A phenylalanine exposed on a surface loop is the most distinctive feature of this site, a flat greasy ring within reach of a binder. It belongs to a Calx-beta domain-containing protein from the cyanobacterium Nostoc sp. 'Peltigera malacea cyanobiont' DB3992, and the binder is a nanobody. Structures and outcomes alike are computed, not measured: the effect of each sequence change is inferred from how a structure prediction model rates the interface.

Target sequence: MTDSLGVATITNDDAPPTISIADVLVKEGTTGMTTNANFVVTLSNEFYQRVIVNYSTSDGTAKESDSDYNFGLGTIIFDYGETSKVISIGVRGDNKVEPNETFFVNIYGAANATFNNNQGVGTIKNDD

Starting nanobody: EVQLVESGGGLVQAGGSLRLSCVASGITSSKRVIAWYRQPPGNERDWVATIAYDRTLYADSVKGRFTVSRDNAKNTLYLQMNSLEPEDTATYYCWDIKNPIWGQGTLVTVSS

The two are predicted to dock like this:
């Protein structure tokens, strides 16, 4: 009985993906109107298990207590085949002449993934 | 220097309850997003719950059994764990997402 030679090339596509969150520039709307800052969250590759990540906003020079943006807290789930999701954060206009302001979306608590970066910067541009 | 110190762990029988404490110093915990994590023996840390201002989030595995709360006067967070199962056995940590430094944690052992 002759043996057979098997050569296994391990092309491992089973590594957990990395998660990235993009920065966003949004124009401030008219006073009292909300526009959305849409933060795109992407995976480096799809994965056979669900990828779950949490997010929360935090102040920069824009303040939630000043109603410059809406506080966000939640969870994103990537099912099989999905590699892109959007976090929408409401931004309120006040029509004041101000410098551009910033806030952040932080991602944390990932299941089945690691982070490439963990903070997206939202810049609120004055609509003058 | 930000410091979060976990306590209240111990041995408990399945079906029992336990309350963990997380005492904060160097920050005002009511103005932070604090997460609870757990690390089962021989495994990686898993997210359990988050408290941010007056909002909370829970992992599916603990939803309905665990509750996070806050005592602002004591700068302390609590994790109330009910209906404990052997799978809840882990070292539990509280963690400030803006200052991600791990403490010593507190061990919870749930016996069957």
């Amino acid at each position: 009985m002759t043996d057979s030679l098997g050569v296994a090339t391990i092309t491992n596509d089973d590594a957990p993906p990395t998660i990235s969150i993009a920065d966003v520039l949004v124009k401030e709307g008219t006073t009292g109107m909300t526009t959305n800052a849409n933060f795109v969250v992407t995976l480096s590759n799809e994965f056979y298990q669900r990828v779950i990540v949490n997010y929360s906003t935090s102040d920069g020079t824009a303040k939630e207590s000043d109603s410059d943006y809406n506080f966000g807290l939640g969870t994103i789930i990537f099912d099989y085949g999905e590699t892109s999701k959007v976090i929408s954060i409401g931004v309120r206009g006040d029509n004041k002449v101000e410098p551009n302001e910033t806030f952040f979306v932080n991602i944390y608590g990932a299941a089945n993934a690691t982070f490439n970066n963990n903070q997206g910067v939202g810049t609120i541009k004055n609509d003058d | 220097e930000v410091q979060l110190v976990e306590s209240g762990g111990g041995l408990v029988q399945a079906g029992g309850s336990l309350r963990l404490s997380c005492v904060a110093s160097g920050i005002t915990s009511s103005k932070r997003v604090i997460a609870w994590y757990r690390q089962p023996p021989g495994n990686e840390r898993d997210w359990v719950a988050t408290i941010a201002y007056d909002r909370t989030l829970y992992a599916d595995s603990v939803k309905g059994r665990f509750t996070v709360s806050r005592d602002n006067a004591k700068n302390t967070l609590y994790l109330q764990m009910n209906s404990l199962e052997p799978e809840d056995t882990a070292t539990y940590y509280c963690w400030d997402i803006k200052n991600p430094i791990w403490g010593q944690g507190t061990l919870v052992t749930v016996s069957s």

Both chains are numbered sequentially from their first residue, so nanobody positions may differ from antibody numbering schemes. The phenylalanine is target F71. In the starting design, binder A52, Y53 and R55 all pack against it, and the R55 side chain also hydrogen-bonds to the backbone of target L73. Binder L57 covers target L73 and G74. Across the site, binder T50, W47 and I97 gather around target Y108, with T50 hydrogen-bonding to it. Binder V33 rests on target S56, K98 on target S58, and Y37 hydrogen-bonds to the backbone of target G109.

The first round combines three edits: Y to N at position 53, which packs on target F71; L to D at position 57, on target L73 and G74; and I to V at position 97, on target N106 and Y108. The variant's predicted grip on the target is looser than before, so the starting design stays the best design so far. N53 gains a hydrogen bond to target E64, but D57 keeps only L73, V97 keeps only Y108, and W47 loses G109. A charged aspartate probably suits the greasy L73 patch less well than leucine, though the round can't separate the three edits.

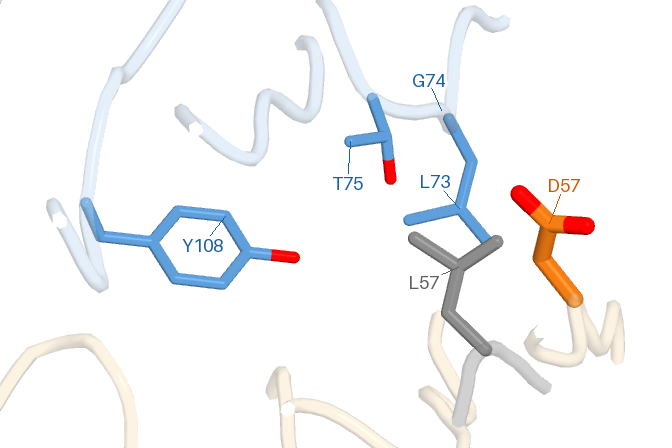
L to D at position 57, with target L73, G74, T75 and Y108; old side chain gray, new one orange, target residues blue. These views use one predicted model apiece and draw its polar contacts as dashes; only those that persist from model to model count as bonds in the text.

Round two is T to L at position 50, where the threonine packs on target Y108 and hydrogen-bonds to it. Checked in silico, this looks like a large binder downgrade, and the edit is dropped. The model no longer settles on a trustworthy placement, so there are no new contacts to read. Leucine is bulkier and its side chain can't hydrogen-bond, which may be why the spot beside Y108 rejects it.

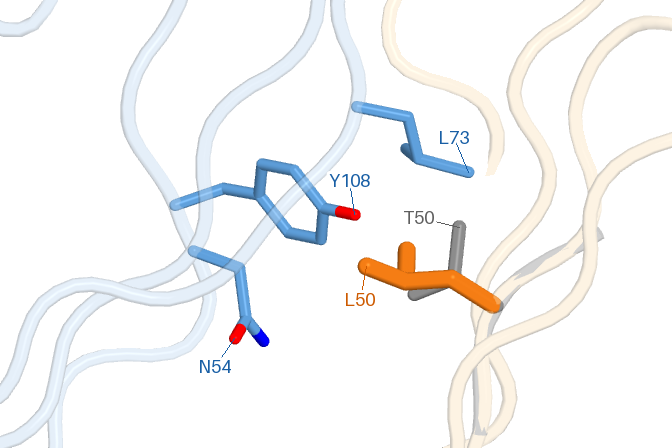
T to L at position 50, laid onto the earlier design's pose, with target N54, L73 and Y108.

Next comes Y to L at position 53, replacing the tyrosine that packs on target F71. If it is introduced, the predicted verdict for binding is no real change, and the best design so far stays as it was. L53 still packs on F71, so one greasy side chain seems to stand in for another here.

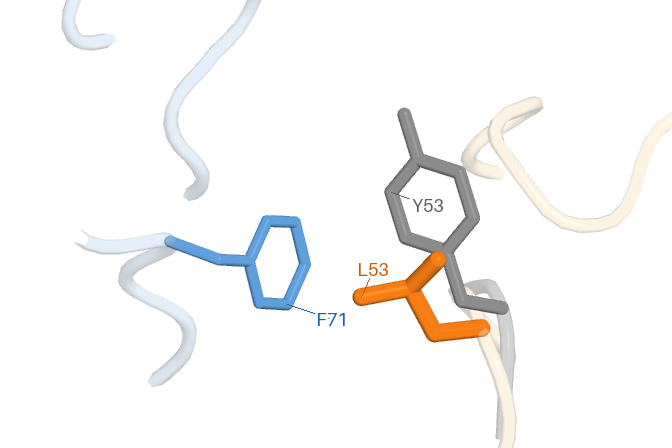
Y to L at position 53, with target F71.

Round four makes three edits in the second binding loop: T to F at position 50, which loses the hydrogen bond to target Y108; T to V at position 56, which has no steady contact to lose; and L to H at position 57, which packs on target L73 and G74. Predicted binding worsens sharply, and none of the edits is kept. With no dependable pose, the contacts can't assign blame. A large ring in place of a small polar threonine is a plausible problem, but only one of three candidates.

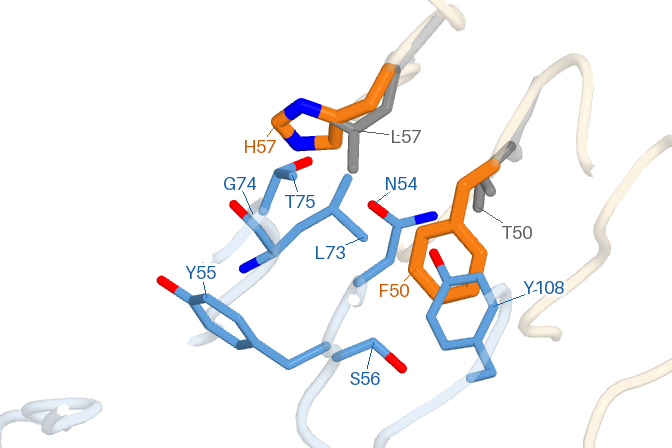
T to F at position 50 and L to H at position 57, laid onto the earlier pose, with target N54, Y55, S56, L73, G74, T75 and Y108.

Round five pairs A to R at position 35, where the alanine only grazes target Y108, with Y to S at position 53, on target F71. From what the model says, the pair likely diminishes binding by a wide margin, so both residues revert. The predicted complex is too uncertain to show what replaces the old contacts. A long, charged arginine may not fit where a tiny alanine sat, but the serine changes at the same time.

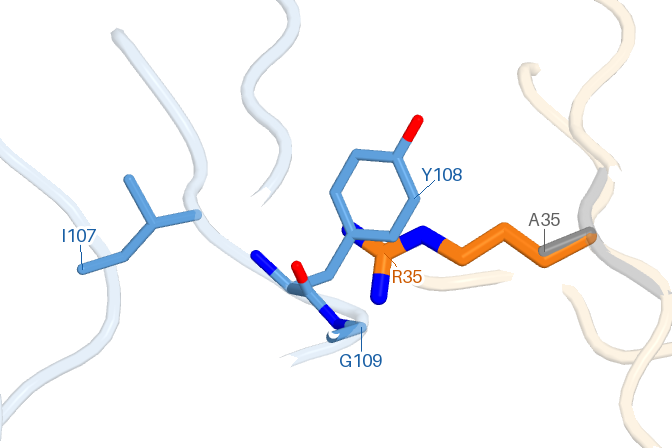
A to R at position 35, laid onto the earlier pose, with target I107, Y108 and G109.

Consider T to I at position 50, R to G at position 55 and T to L at position 56 together. The first residue hydrogen-bonds to target Y108, the second packs on target F71 and L73 and hydrogen-bonds to the L73 backbone, and the third has no steady contact. Relative to the best design so far, the predicted affinity is lowered, and by a lot; that design goes forward unchanged. The interface is no longer modelled with any confidence. Glycine has no side chain to replace arginine's contacts, which may contribute, but the edits aren't separated.

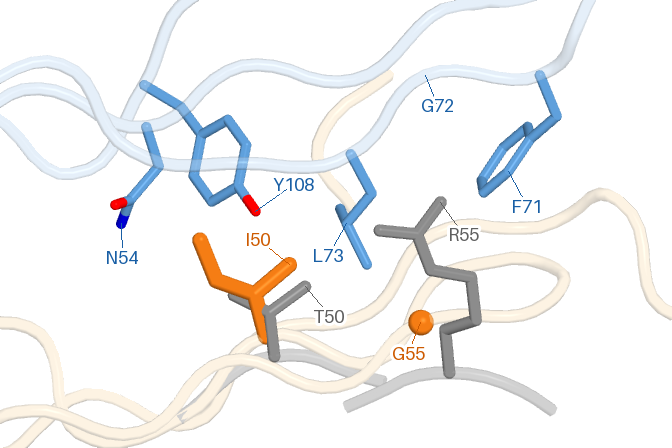
T to I at position 50 and R to G at position 55, laid onto the earlier pose, with target N54, F71, G72, L73 and Y108.

Round seven returns to the tyrosine over target F71, with Y to W at position 53. The variant's predicted grip on the target is about as tight as before, and the tyrosine stays. Yet W53 makes no steady contact, and R55 loses its hydrogen bond to the L73 backbone. The contacts alone don't explain why so little changes.

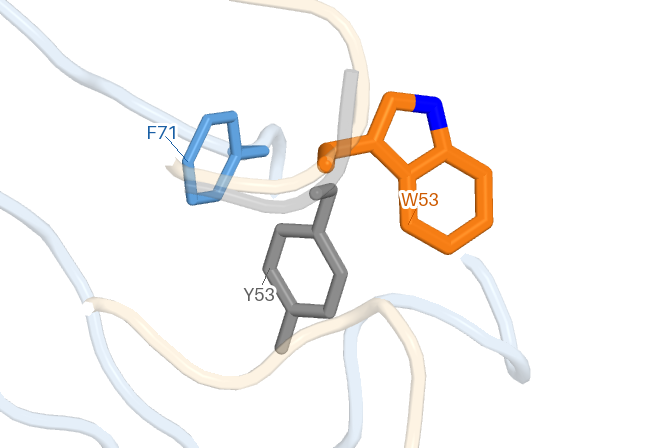
Y to W at position 53, with target F71.

Round eight joins V to R at position 33, where the valine packs on target S56, to I to V at position 97, on target N106 and Y108. Checked in silico, the pair looks like a binder downgrade, and neither edit is kept. This is despite a rich set of new contacts: R33 forms a salt bridge with target E64, hydrogen-bonds to S56 and the T57 backbone, and packs on F71, while binder W95 reaches Y108. V97 loses N106, a small loss of greasy contact that may count, but the contacts as a whole don't account for the result.

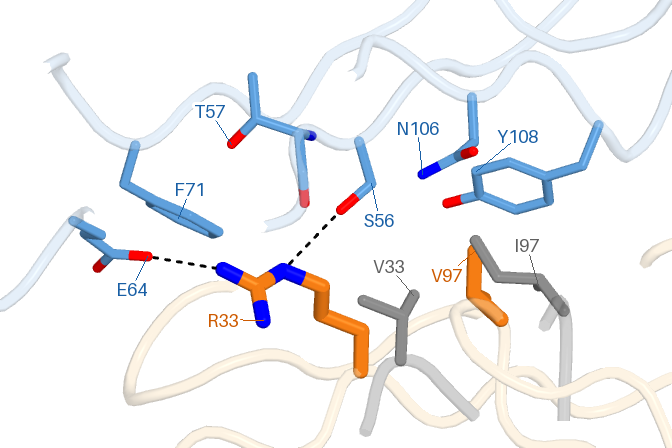
V to R at position 33 and I to V at position 97, with target S56, T57, E64, F71, N106 and Y108.

Round nine tries L to F at position 57, on target L73 and G74, with I to K at position 97, on target N106 and Y108. If both are introduced, the predicted verdict for binding is severe impairment, and the best design so far is unchanged. No reliable arrangement of the two chains emerges. A charged lysine is a poor stand-in for greasy isoleucine against Y108, a likely factor that the phenylalanine edit keeps from being certain.

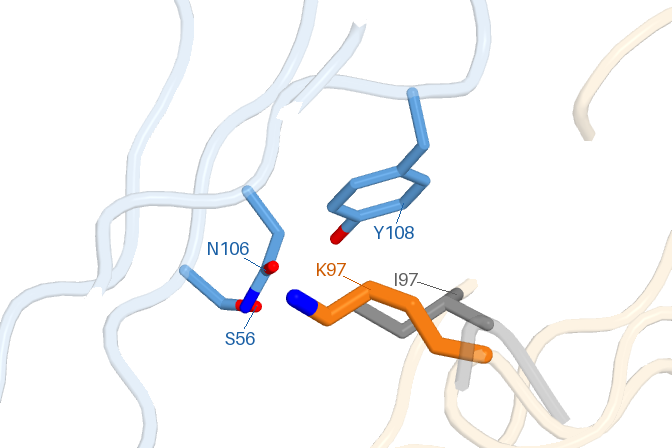
I to K at position 97, laid onto the earlier pose, with target S56, N106 and Y108.

Then V to S at position 33, on target S56, is combined with L to V at position 57, on target L73 and G74. Predicted binding worsens heavily, and both edits are discarded. The model can't place this variant convincingly either. Both edits trim greasy surface, which may be the trouble, but their shares can't be told apart.

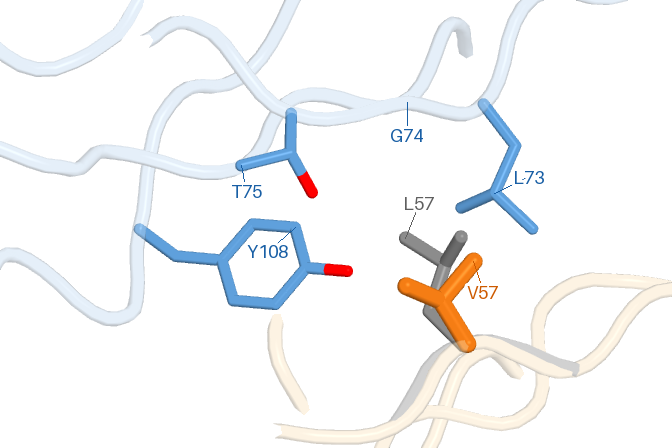
L to V at position 57, laid onto the earlier pose, with target L73, G74, T75 and Y108.

Round eleven is a single edit, I to H at position 97, where the isoleucine packs on target N106 and Y108. From what the model says, it likely diminishes binding strongly, so isoleucine remains. The pose is lost along with the contacts. With nothing else altered, the histidine itself is implicated, perhaps because a polar ring suits this greasy contact badly.

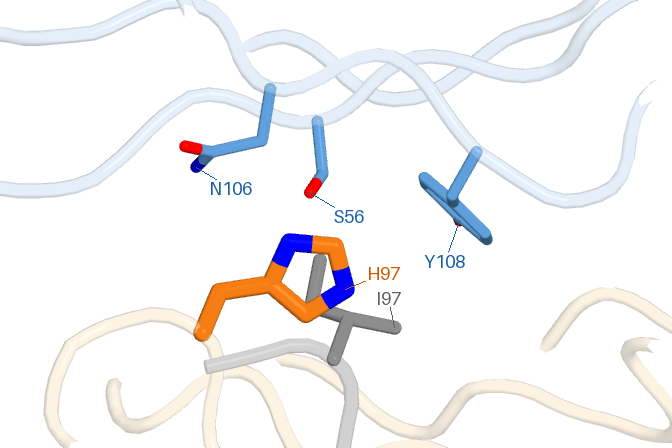
I to H at position 97, with target S56, N106 and Y108.

Consider A to K at position 52, where the small alanine packs on target F71. Relative to the best design so far, the predicted affinity is raised, and K52 is carried forward. The lysine still packs on F71 and adds a salt bridge with target E64. Binder W95 also gains Y108, while K98 lets go of S58. Opposite charges meeting at E64 are the likely reason, and as a lone edit it earns the credit.

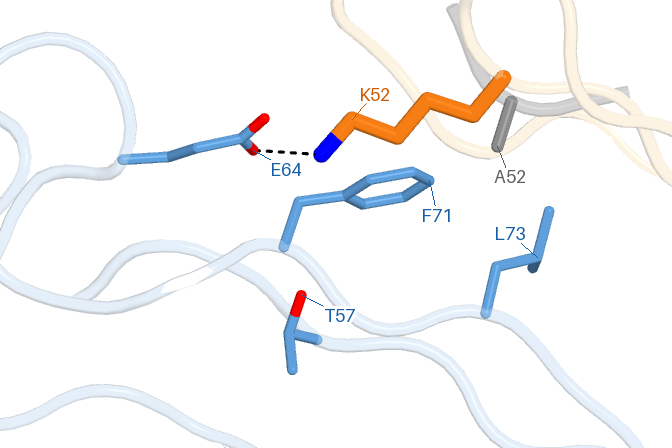
A to K at position 52, with target T57, E64, F71 and L73.

In this new best design, binder Y53 also hydrogen-bonds to target E64 and packs on E64 and F71. Round thirteen makes it Y to D at position 53, alongside I to R at position 97, on target N106 and Y108. The variant's predicted grip on the target is far looser than before, and the K52 design stands. There is no credible pose to inspect. An aspartate near E64 would set two negative charges against each other, a possible cause, but the arginine may matter as much.

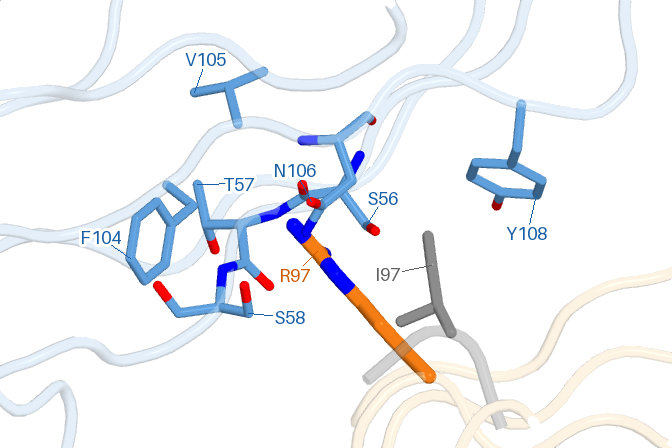
I to R at position 97, laid onto the earlier pose, with target S56, T57, S58, F104, V105, N106 and Y108.

Round fourteen takes T to D at position 28, which has no steady contact, Y to G at position 53, which touches target E64 and F71, and I to V at position 97, on target N106 and Y108. Checked in silico, the trio looks like a large binder downgrade, and all three are dropped. D28 still touches nothing steadily and V97 keeps both its partners, but G53 loses E64 and F71, and R55 loses its bond to the L73 backbone. The missing side chain at 53 is the likeliest reason here, though not an isolated one.

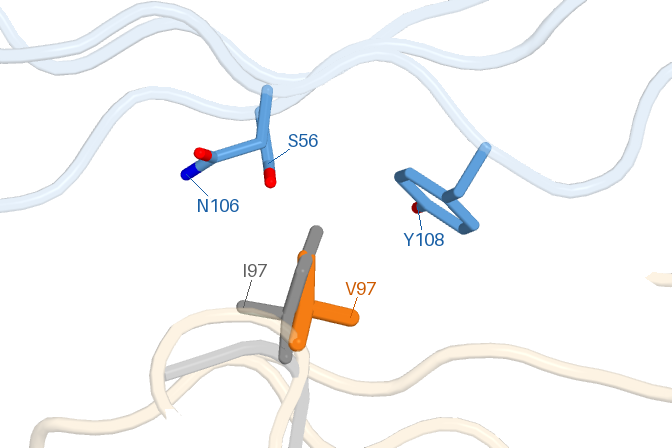
I to V at position 97, with target S56, N106 and Y108.

Now I to V at position 97 is made alone, on the isoleucine that packs on target N106 and Y108. If it is introduced, the predicted verdict for binding is impairment, and the K52 design holds its place. V97 keeps Y108 but loses N106, which fits valine being slightly smaller.

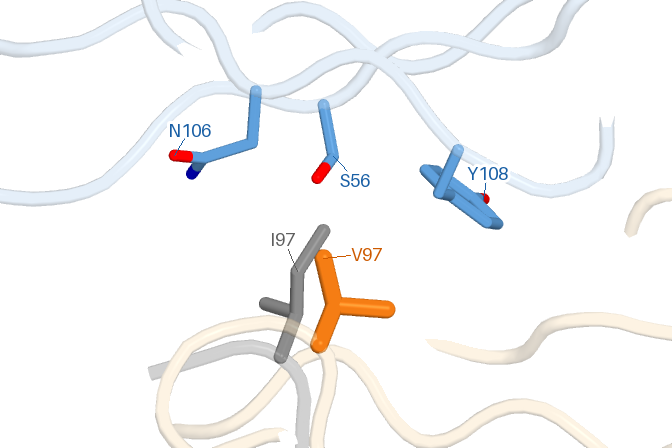
I to V at position 97 as a single edit, with target S56, N106 and Y108.

Round sixteen combines that edit with V to P at position 33, on target S56, and P to K at position 100, which has no steady contact. Predicted binding improves, and all three edits join the best design so far. P33 still packs on S56, V97 touches both N106 and Y108, and K100 just reaches N106 and N118. K52 adds L73, and K98 regains S58. Since the valine alone is predicted to hurt, P33 and K100 together probably more than compensate, but which one does so is unknown.

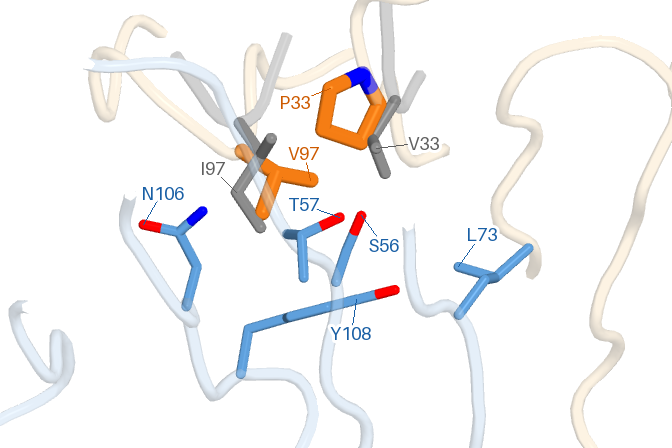
V to P at position 33 and I to V at position 97, with target S56, T57, L73, N106 and Y108.

Round seventeen puts Y to F at position 53, which hydrogen-bonds to target E64 and packs on F71, with V to T at position 97, on target N106 and Y108. From what the model says, the pair likely diminishes binding severely, so neither is kept. Once again the model offers no firm pose. Threonine brings a polar group to a greasy contact, a plausible cause, but phenylalanine also removes the tyrosine's hydroxyl.

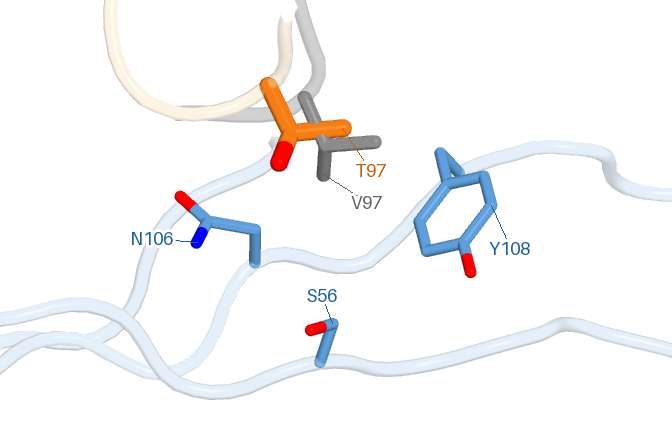
V to T at position 97, laid onto the earlier pose, with target S56, N106 and Y108.

Consider K to H at position 31, where the lysine forms a salt bridge with target D59, together with Y to G at position 53, which touches target E64 and F71. Relative to the best design so far, the predicted affinity is raised, and both edits are kept. G53 has no steady contact, but H31 now hydrogen-bonds to E64 and packs on E64 and F71. P33 adds S58, while K98 adds F104 and a hydrogen bond from its own backbone to Q119. H31 probably takes over the tyrosine's role, though the two edits are never tested apart.

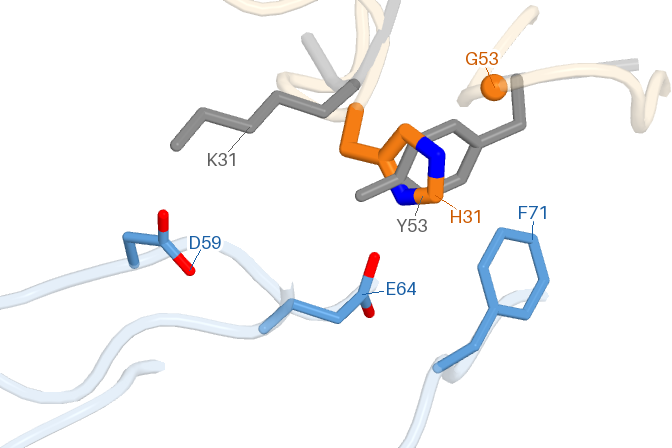
K to H at position 31 and Y to G at position 53, with target D59, E64 and F71.

This last variant is the overall best, predicted to bind far better than the starting design. It carries H31, P33, K52, G53, V97 and K100.

Final nanobody: EVQLVESGGGLVQAGGSLRLSCVASGITSSHRPIAWYRQPPGNERDWVATIKGDRTLYADSVKGRFTVSRDNAKNTLYLQMNSLEPEDTATYYCWDVKNKIWGQGTLVTVSS

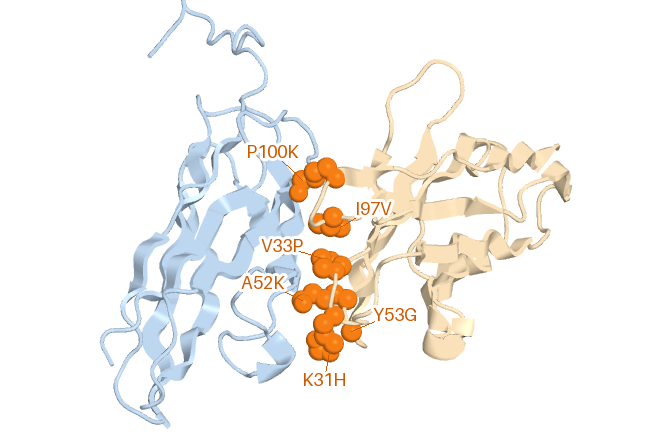
The whole final complex, target pale blue and binder pale orange, with the side chains that differ from the start as orange spheres.

What this target wants, as far as the predictions go, is a binder that serves both the charge of E64 and the greasy faces of F71, L73 and Y108. Position 52 favors a long, positively charged side chain that can pair with E64 and lie on F71, the clearest gain from a single edit. A charge is not enough everywhere: arginine at 33 also reaches E64, yet its round is predicted to be worse. Proline at 33 belongs to a better combination, and serine there to a much worse one.

Position 50 favors a small residue that can hydrogen-bond to Y108. Leucine fails there alone, and phenylalanine and isoleucine fail in company. Position 97 favors a greasy, branched side chain against N106 and Y108. Isoleucine beats valine when only that residue changes, though valine works in the final combination. Histidine is strongly disfavored on its own, and lysine, arginine and threonine all appear in rounds that fare much worse.

Leucine at 57 is best left over L73 and G74, since every round that replaces it is predicted to lose, though never as a lone edit. Keeping arginine at 55 and alanine at 35 is the cautious choice on similarly mixed evidence. Position 53 is more forgiving: leucine and tryptophan change little in the starting design, and glycine is acceptable once histidine at 31 covers E64 and F71, but not in the earlier round without it. Lysine at 100, which in the final model hydrogen-bonds to N106 and packs on N118, is a promising addition whose own share remains untested.